Mutating a helical minibinder against an NlpC/P60 domain

A protein surface that mixes aromatic rings and aliphatic side chains with charged groups poses a double problem. A binder must cover the nonpolar parts closely enough to displace water, while leaving nearby charges either solvated or suitably paired. The site considered here, on an NlpC/P60 domain-containing protein, was such a surface, and the starting design was an 81-residue minibinder that met it with two helices.

Target sequence: MVYTRQDIITEARDWIGTPYQHQASRKGAGCDCLGLIRGLFRLLHNNEPQVPVDYAPEWAELNGEDQLLNAAHRYLHQVQGPLQAPKPAELVLFRWAPQSPCKHLGLMSTRDHFIHAYEAVGVVESPMVPMWRRKIAGRFSFFPID

Starting binder sequence: SEQEKKDEEWIEEQKKEGIEEAADYAKEKAKEFIEENKDKLGGEELEEALKKYLKRLIEVMIMPMIRMFNRERKALEKRRQ

The predicted pose of the binder on its target:
């Protein structure tokens, strides 16, 4: 089965309303920010990227490793170009502070909106206001860049 | 450490800027919503629809931002231990 960039966006939109649940990846039942992306990856590849079993935002911070960024490099295709100009269907990773690892990620649904999951909010489509746009630390594609 | 103090001040500055940017975005969207719906809805219906619209916008825009700020402050506190 061949999936398009629009198919990925449509799938991500079908996850909207999924409640937040740490380390989960079940459409409609529960997921975290990584769990949303794991679900999209399963759709395309019928498998999942390898992620530490005990992943937590605080654990990643204390460990000092940039595990989300490393996984994105390993399993996806890095997009070159301006970090603040992501395109629809790209995965964006966010680094909040210069010395911190990336701790959040989302899927661009339009040039100005992204789909992500956050604690107490669940899966939502948010406007990419300047605060979020400034925090983009990586752009990745589920598809080869050529 | 000196770097931790700079990070904490920087996070606070980012919080202020982010909240101001979100408020500006919400204000602009409220104006657009009113203009798009003022001829379609009565005054009471328009006011109720605007409240629902803004509540949703705050939920999808501001709440994730607040949760992120809280998480970053907690992470900074743990590094101090």
């Amino acid at each position: 089965m061949v999936y398009t960039r629009q198919d990925i966006i449509t799938e991500a939109r079908d996850w909207i309303g999924t409640p937040y649940q740490h380390q989960a990846s079940r459409k409609g039942a529960g997921c975290d920010c990584l769990g949303l992306i794991r679900g999209l990856f399963r759709l395309l590849h019928n498998n999942e990227p390898q992620v530490p079993v005990d992943y937590a935002p605080e654990w990643a911070e204390l460990n000092g490793e940039d595990q989300l960024l490393n996984a994105a490099h390993r399993y996806l295709h890095q997009v070159q170009g301006p970090l603040q100009a992501p395109k629809p269907a790209e995965l964006v990773l966010f680094r909040w502070a210069p010395q911190s690892p990336c701790k959040h990620l989302g899927l661009m649904s339009t040039r100005d909106h992204f789909i992500h999951a956050y604690e107490a909010v669940g899966v939502v489509e948010s406007p990419m206001v300047p605060m979020w746009r400034r925090k983009i630390a990586g752009r990745f594609s589920f598809f080869p860049i050529d | 450490s000196e770097q931790e103090k700079k990070d904490e001040e920087w996070i606070e500055e980012q919080k202020k800027e982010g909240i101001e940017e979100a408020a500006d975005y919400a204000k602009e969207k409220a104006k657009e919503f009113i203009e798009e719906n003022k001829d379609k809805l009565g005054g009471e219906e328009l006011e109720e629809a605007l409240k629902k619209y803004l509540k949703r916008l705050i939920e999808v825009m501001i709440m994730p931002m607040i949760r992120m700020f809280n998480r970053e402050r907690k992470a900074l506190e743990k590094r101090r231990q």

The binder's first helix initially touched the target around Trp96 and from Pro127 to Lys135, while its second lay across target Tyr118, Met131, Trp132 and Trp96 and reached target Glu61. Each round mutated the best design so far and was compared with it. All structures and effects described were computed from predicted models of the interface, and none was measured.

The first round introduced Met65Phe into the second helix, where the methionine rested against target Met131. Predicted affinity declined from that of the starting design. The phenylalanine touched the same residue and found no other partner, so a rigid ring may have suited this spot less well than a flexible chain.

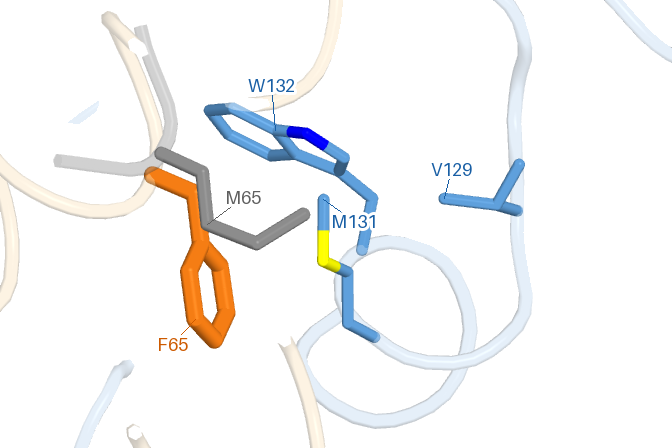
Met65Phe is shown with target Val129, Met131 and Trp132, with the old side chain in gray, the new one in orange and target residues in blue. Dashes in these pictures mark polar contacts in a single prediction; the text counts only contacts that most of the models share.

The second round combined Gly18Asp in the first helix with Arg56Asn in the second, at positions that only grazed target Met131 and Val124, respectively. The pair was predicted to make the design bind worse. Binder Asp18 formed salt bridges with target Arg134 and Lys135, but binder Glu17 and Gln14 lost their links to those residues. The aspartate may have merely displaced existing interactions, although neither mutation was tested alone.

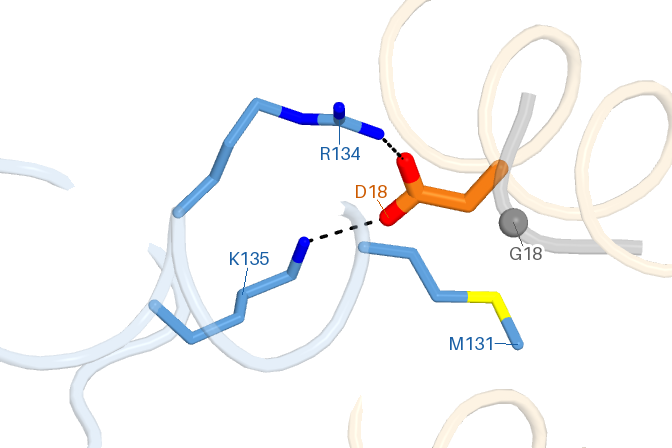
Gly18Asp is shown beside target Met131, Arg134 and Lys135.

Pro64Trp and Arg71Ile came next, both in the second helix. The proline had lain against target His116 and Tyr118, and the arginine had touched target Pro57 and paired with Glu119. With both introduced, modelled binding weakened greatly, and the binder could not be placed reliably. Tryptophan may have been too bulky, or the salt bridge may have been missed, but no dependable contacts were available to decide.

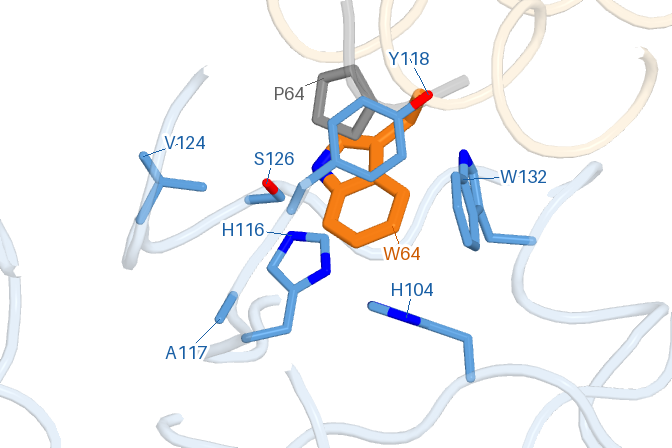
Pro64Trp is shown among target residues including His116, Tyr118, Ser126 and Trp132.

Phe69Val replaced a second-helix ring that leaned on target Trp96. Computed affinity fell below that of the starting design. Valine still reached the tryptophan, and binder Met68 and Glu72 gained contacts with target His104 and Ser100, respectively. The smaller side chain plausibly covered the indole less well, and valine is also less favorable in a helix.

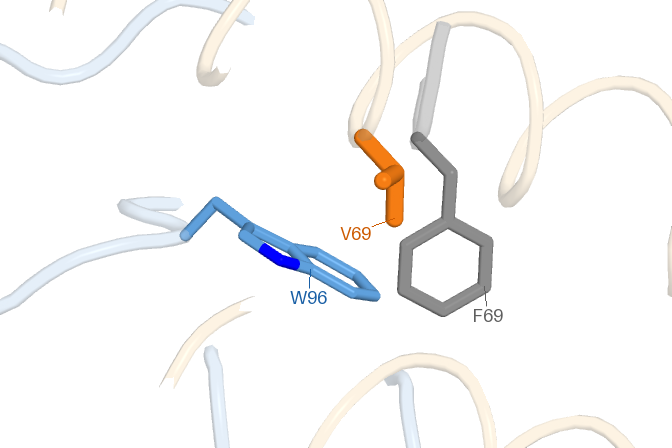
Phe69Val is shown next to target Trp96.

The fifth round paired Glu17Arg with Pro64Leu. The first-helix glutamate had formed a salt bridge with target Arg134, while the proline sat on target His116 and Tyr118. Together the mutations were predicted to make the design bind better, and both were carried forward. The binder shifted, with its Leu64 settling against target Tyr118, Pro127, Val129 and Trp132 and making a backbone hydrogen bond to that tryptophan. Binder Arg17 lay against target Arg134 despite their like charges. The wider nonpolar contact seemed the likelier benefit, but the two contributions were not separated.

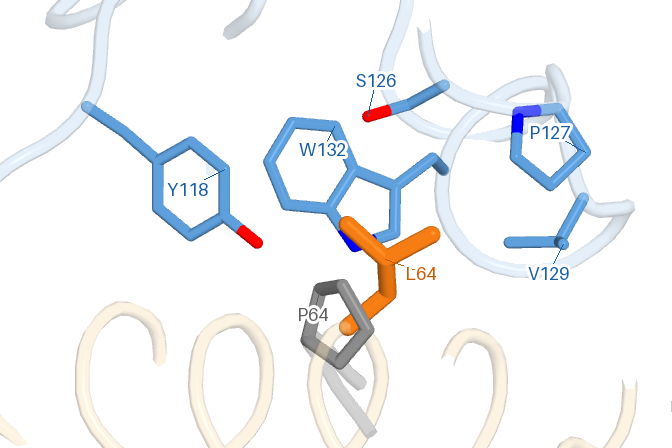
Pro64Leu is shown with target Tyr118, Ser126, Pro127, Val129 and Trp132, with the old binder laid onto the new pose.

Arg79Ala shortened a residue near the end of the second helix that, in the shifted pose, hydrogen-bonded to the backbone of target Pro98. Once it was introduced, predicted binding weakened sharply. Alanine made no lasting contact, and binder Leu64 parted from target Pro127, suggesting that a long side chain reaching this target loop helped to seat the helix.

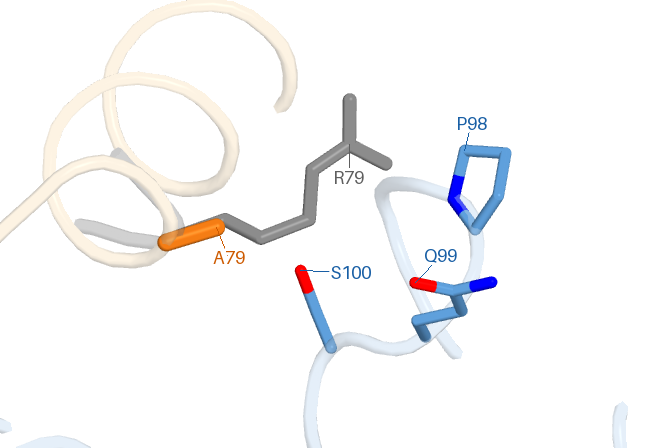
Arg79Ala is shown beside target Pro98, Gln99 and Ser100.

Arg17Tyr and Leu57Ile were then tried together, changing the arginine beside target Arg134 and a second-helix leucine that brushed target Pro127. Expected affinity dropped far below that of the best design so far. No trustworthy pose emerged, so contacts could not explain the loss or assign it to either mutation.

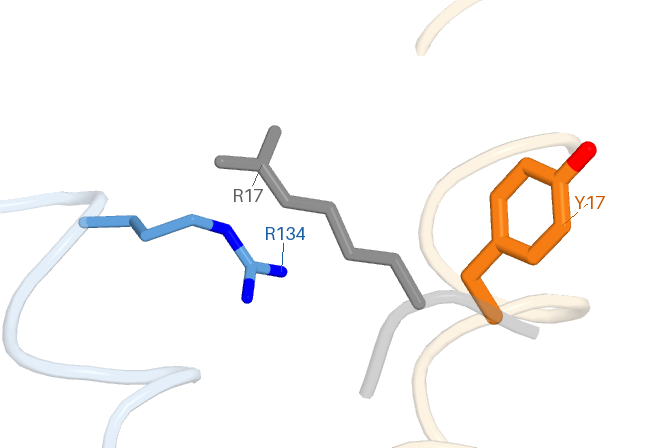
Arg17Tyr is shown next to target Arg134.

Glu72Lys reversed the charge of a second-helix residue that now lay against target Lys135 in a salt bridge. The mutation was predicted to make the design bind much worse. Its position on the target became uncertain, but the likely cause was the exchange of an attractive pair for two neighboring positive charges.

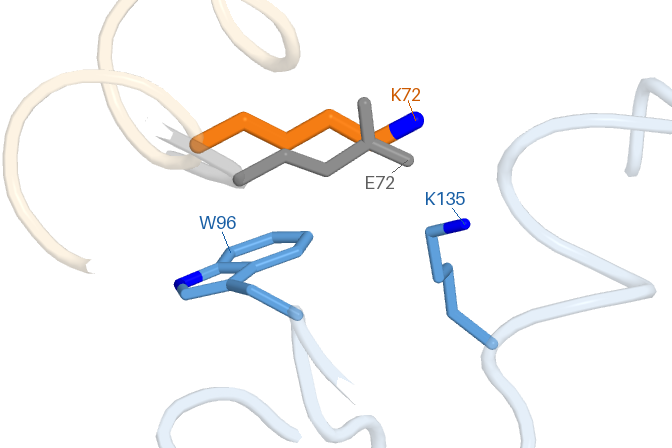
Glu72Lys is shown with target Trp96 and Lys135.

In the ninth round, Glu72Tyr replaced the same partner of target Lys135, and Lys78Trp replaced a lysine farther along the helix that touched target Glu61. With these in place, computed binding weakened greatly. The tyrosine met target Trp96 and Lys135, and the tryptophan met target Glu61 and Pro101. However, the salt bridge was gone, and binder Leu64 lost its hydrogen bond and its contacts with target Pro127 and Val129. The added rings apparently did not compensate for these losses.

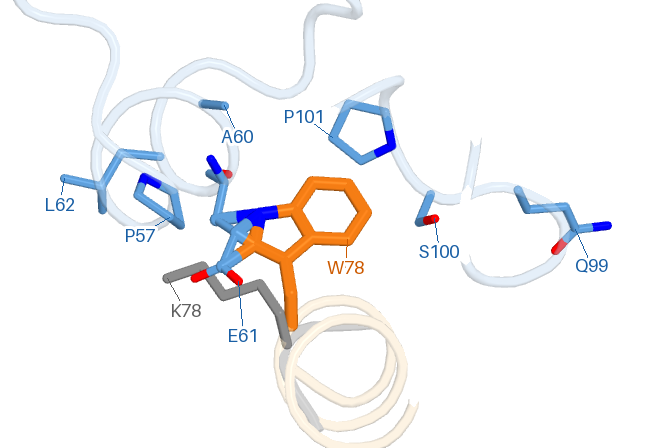
Lys78Trp is shown among target residues including Pro57, Glu61 and Pro101.

Gln14Arg and Glu21Ala altered two first-helix partners of target Arg134. The glutamine had hydrogen-bonded to it, while the glutamate had formed a salt bridge with it and also touched target Pro130. Predicted affinity declined steeply, and the model gave no reliable arrangement of the complex. Removing an acid and adding a base near a positive patch was a plausible cause, though the share of each remained unknown.

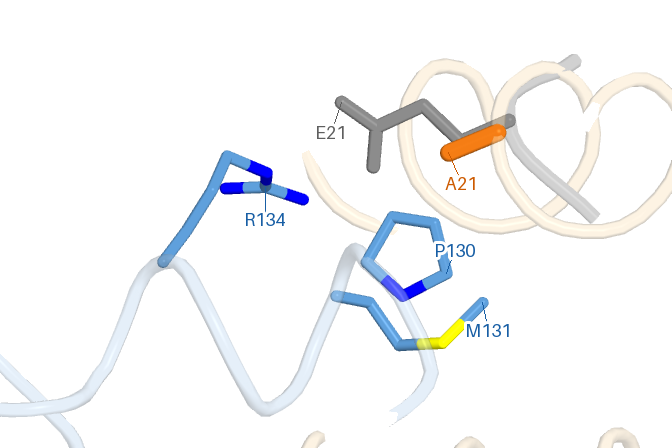
Glu21Ala is shown with target Pro130, Met131 and Arg134, with the variant laid onto the earlier design's pose.

Lys78Glu reversed the charge of the binder lysine that rested on target Glu61. It was predicted to make the design bind better and was retained. The glutamate only skimmed target Lys103, while binder Leu64 gained a contact with target Ser126. A weak attraction to that lysine was possible, but with an acidic target residue also nearby, the contacts did not clearly explain the gain.

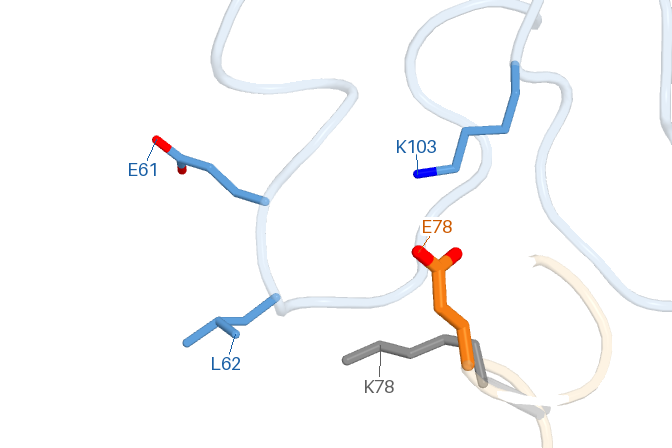
Lys78Glu is shown beside target Glu61, Leu62 and Lys103.

The twelfth round applied Gln14Glu and Arg17Ile to residues that respectively hydrogen-bonded to and lay along target Arg134. When both were introduced, modelled binding became much weaker. This happened even though binder Glu14 formed salt bridges with target Arg134 and Lys135. The isoleucine scarcely reached the arginine, so lost packing may have contributed, but the size of the decline was not evident from the contacts.

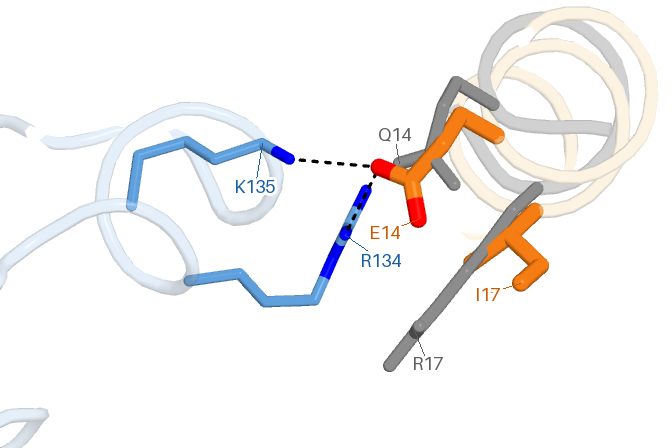
Gln14Glu and Arg17Ile are shown with target Arg134 and Lys135.

Leu64Phe enlarged the binder residue nestled among target Ser126, Pro127, Val129 and Trp132. Computed affinity fell relative to the best design so far. The ring reached target Tyr118 but lost the contact with target Pro127 and the backbone hydrogen bond to Trp132. The hollow seemed to suit leucine better than an aromatic group, consistent with the earlier variant carrying tryptophan here.

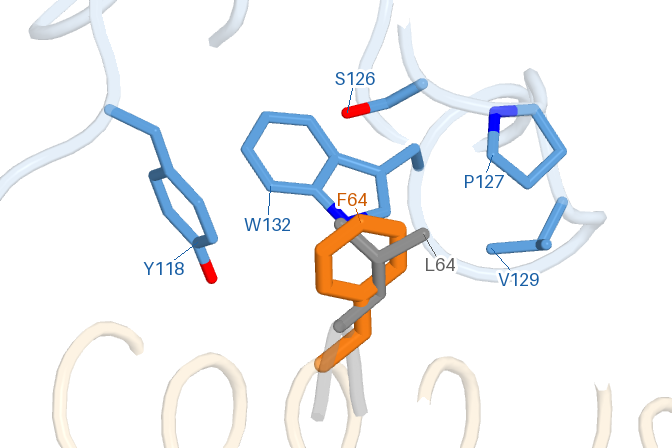
Leu64Phe is shown among target Tyr118, Ser126, Pro127, Val129 and Trp132.

Arg71Lys exchanged one basic residue for another at a position that now lay against target Trp96. The design was predicted to bind about as well as before, and arginine was kept. Lysine touched the same tryptophan, with small contact gains and losses elsewhere, which suggested that either long side chain could supply the packing.

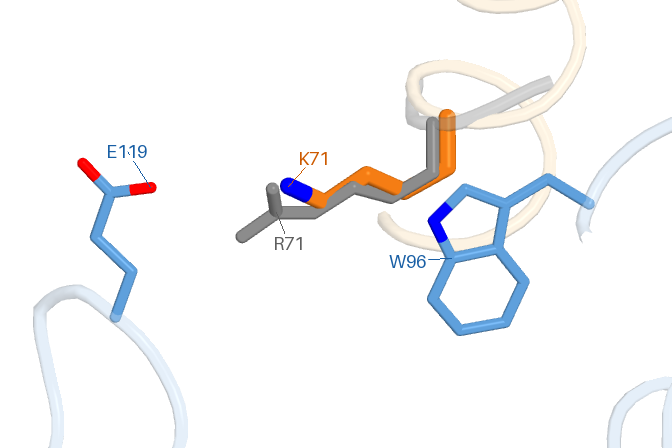
Arg71Lys is shown with target Trp96 and Glu119.

Arg67Tyr changed a second-helix residue that touched target Tyr118 and hydrogen-bonded to the backbone of target Glu119. With this mutation, predicted binding improved, and it was carried forward. The tyrosine gave up the hydrogen bond but lay against both target Tyr118 and Trp132, and binder Gln14 gained a hydrogen bond to target Lys135. A ring probably complemented these two aromatic neighbors better than a flexible, charged chain.

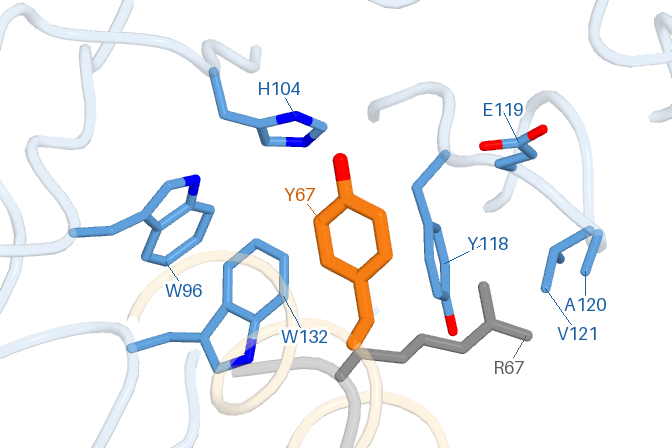
Arg67Tyr is shown among target residues including Tyr118, Glu119 and Trp132.

Met68Phe altered the adjacent binder residue, which fitted among target Trp96, Met131, Trp132 and Lys135. Expected affinity declined. Phenylalanine kept the same partners, but contacts were lost elsewhere, including those of binder Trp10 with target Ala97 and binder Glu72 with target Trp96. The stiffer ring may have nudged the helices away from their earlier fit.

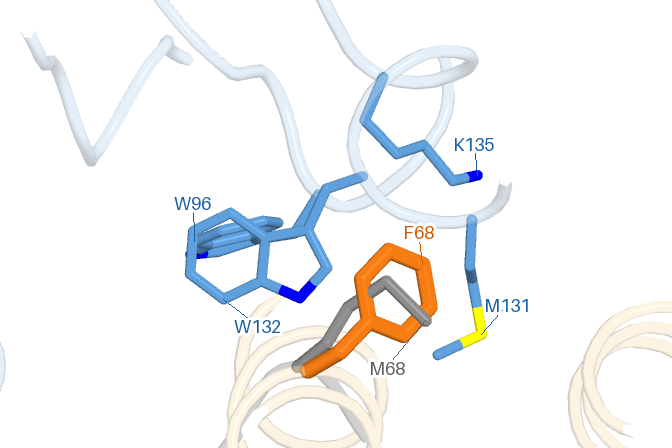
Met68Phe is shown with target Trp96, Met131, Trp132 and Lys135.

The seventeenth round combined Glu21Lys, at the salt bridge to target Arg134, with Lys74Met, at a second-helix position without a persistent target contact. The pair was predicted to make the design bind far worse, and its pose could not be established. Repulsion between binder Lys21 and target Arg134 was the simplest inference. It agreed with the earlier result on removing this glutamate, although both rounds included a second mutation.

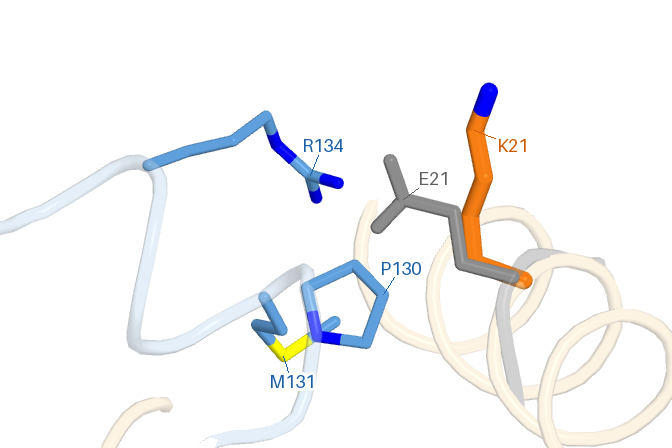
Glu21Lys is shown beside target Pro130, Met131 and Arg134.

Tyr25Gln was next tried with Arg79Ala. The first-helix tyrosine had covered target Pro127, Val129 and Pro130, and the arginine had engaged target Pro98 and Gln99. When both were replaced, computed binding weakened. Glutamine retained only target Pro130, and alanine again found no stable partner. Both losses may have mattered, but Arg79Ala alone had been damaging in an earlier design, so the cost of removing the tyrosine remained uncertain.

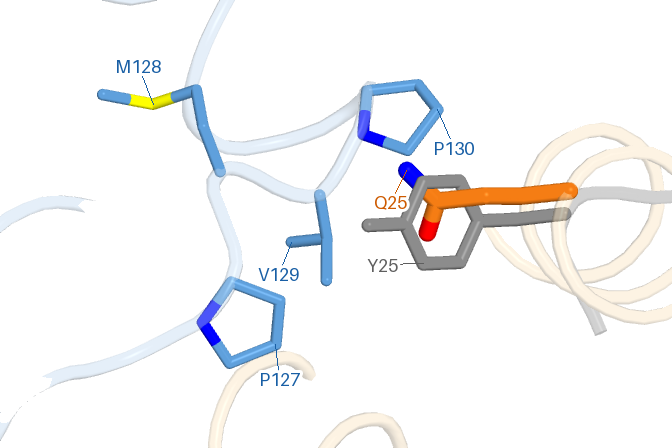
Tyr25Gln is shown with target Pro127, Met128, Val129 and Pro130.

Arg17Gln and Arg79Met replaced one binder arginine beside target Arg134 and another at target Pro98 and Gln99. Predicted affinity showed no real departure from the best design so far, and the pair was not adopted. Glutamine lay against target Arg134 without the charge conflict, while methionine lost the hydrogen bond but touched target Ser100. Either both replacements were tolerated or their effects cancelled.

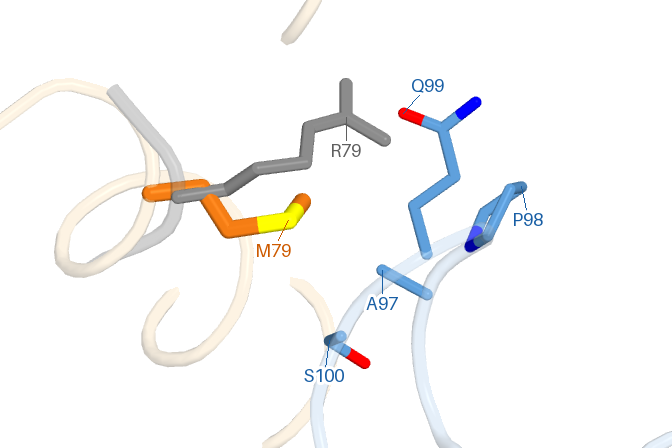
Arg79Met is shown beside target Ala97, Pro98, Gln99 and Ser100.

The best design overall carried Glu17Arg, Pro64Leu, Arg67Tyr and Lys78Glu. It was predicted to bind far better than the starting design, and its interface was modelled with confidence.

Final binder sequence: SEQEKKDEEWIEEQKKRGIEEAADYAKEKAKEFIEENKDKLGGEELEEALKKYLKRLIEVMIMLMIYMFNRERKALEERRQ

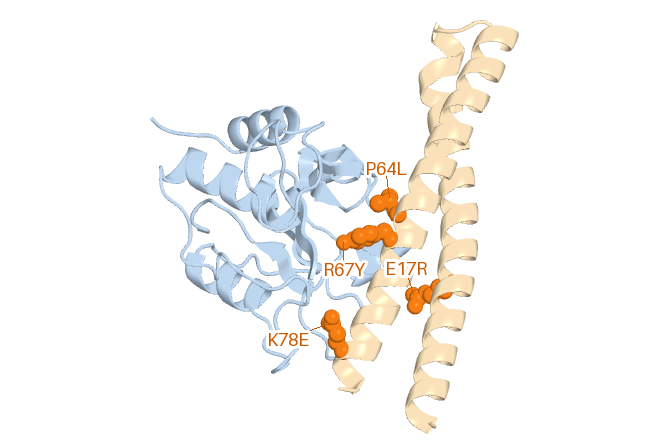
The whole final complex is shown with the target in pale blue, the binder in pale orange and the side chains that differ from the start as orange spheres.

Taken together, the predictions favored a nonpolar core on the binder's second helix. Leucine at position 64 fitted among target Pro127, Val129 and Trp132, tyrosine at 67 met target Tyr118 and Trp132, and flexible methionines at 65 and 68 lay against target Met131, the latter also reaching both target tryptophans at the site. From the first helix, binder Tyr25 covered target Pro127, Val129 and Pro130. Around this core, the models preferred glutamates at binder positions 21 and 72, facing target Arg134 and Lys135, and a long side chain at 79 that reached the target loop around Gln99. Position 71 accepted arginine or lysine, and 78 favored glutamate over lysine for reasons that remained unclear.

The predictions argued against aromatic rings at binder positions 64, 65 and 68, against shortening position 79 or, in the starting pose, 69, and against removing or reversing the acids at 21 and 72. Extra acids at 14 and 18 formed new salt bridges, yet appeared only in double mutants that fared worse, so an added charge pair was not in itself a sign of stronger predicted binding.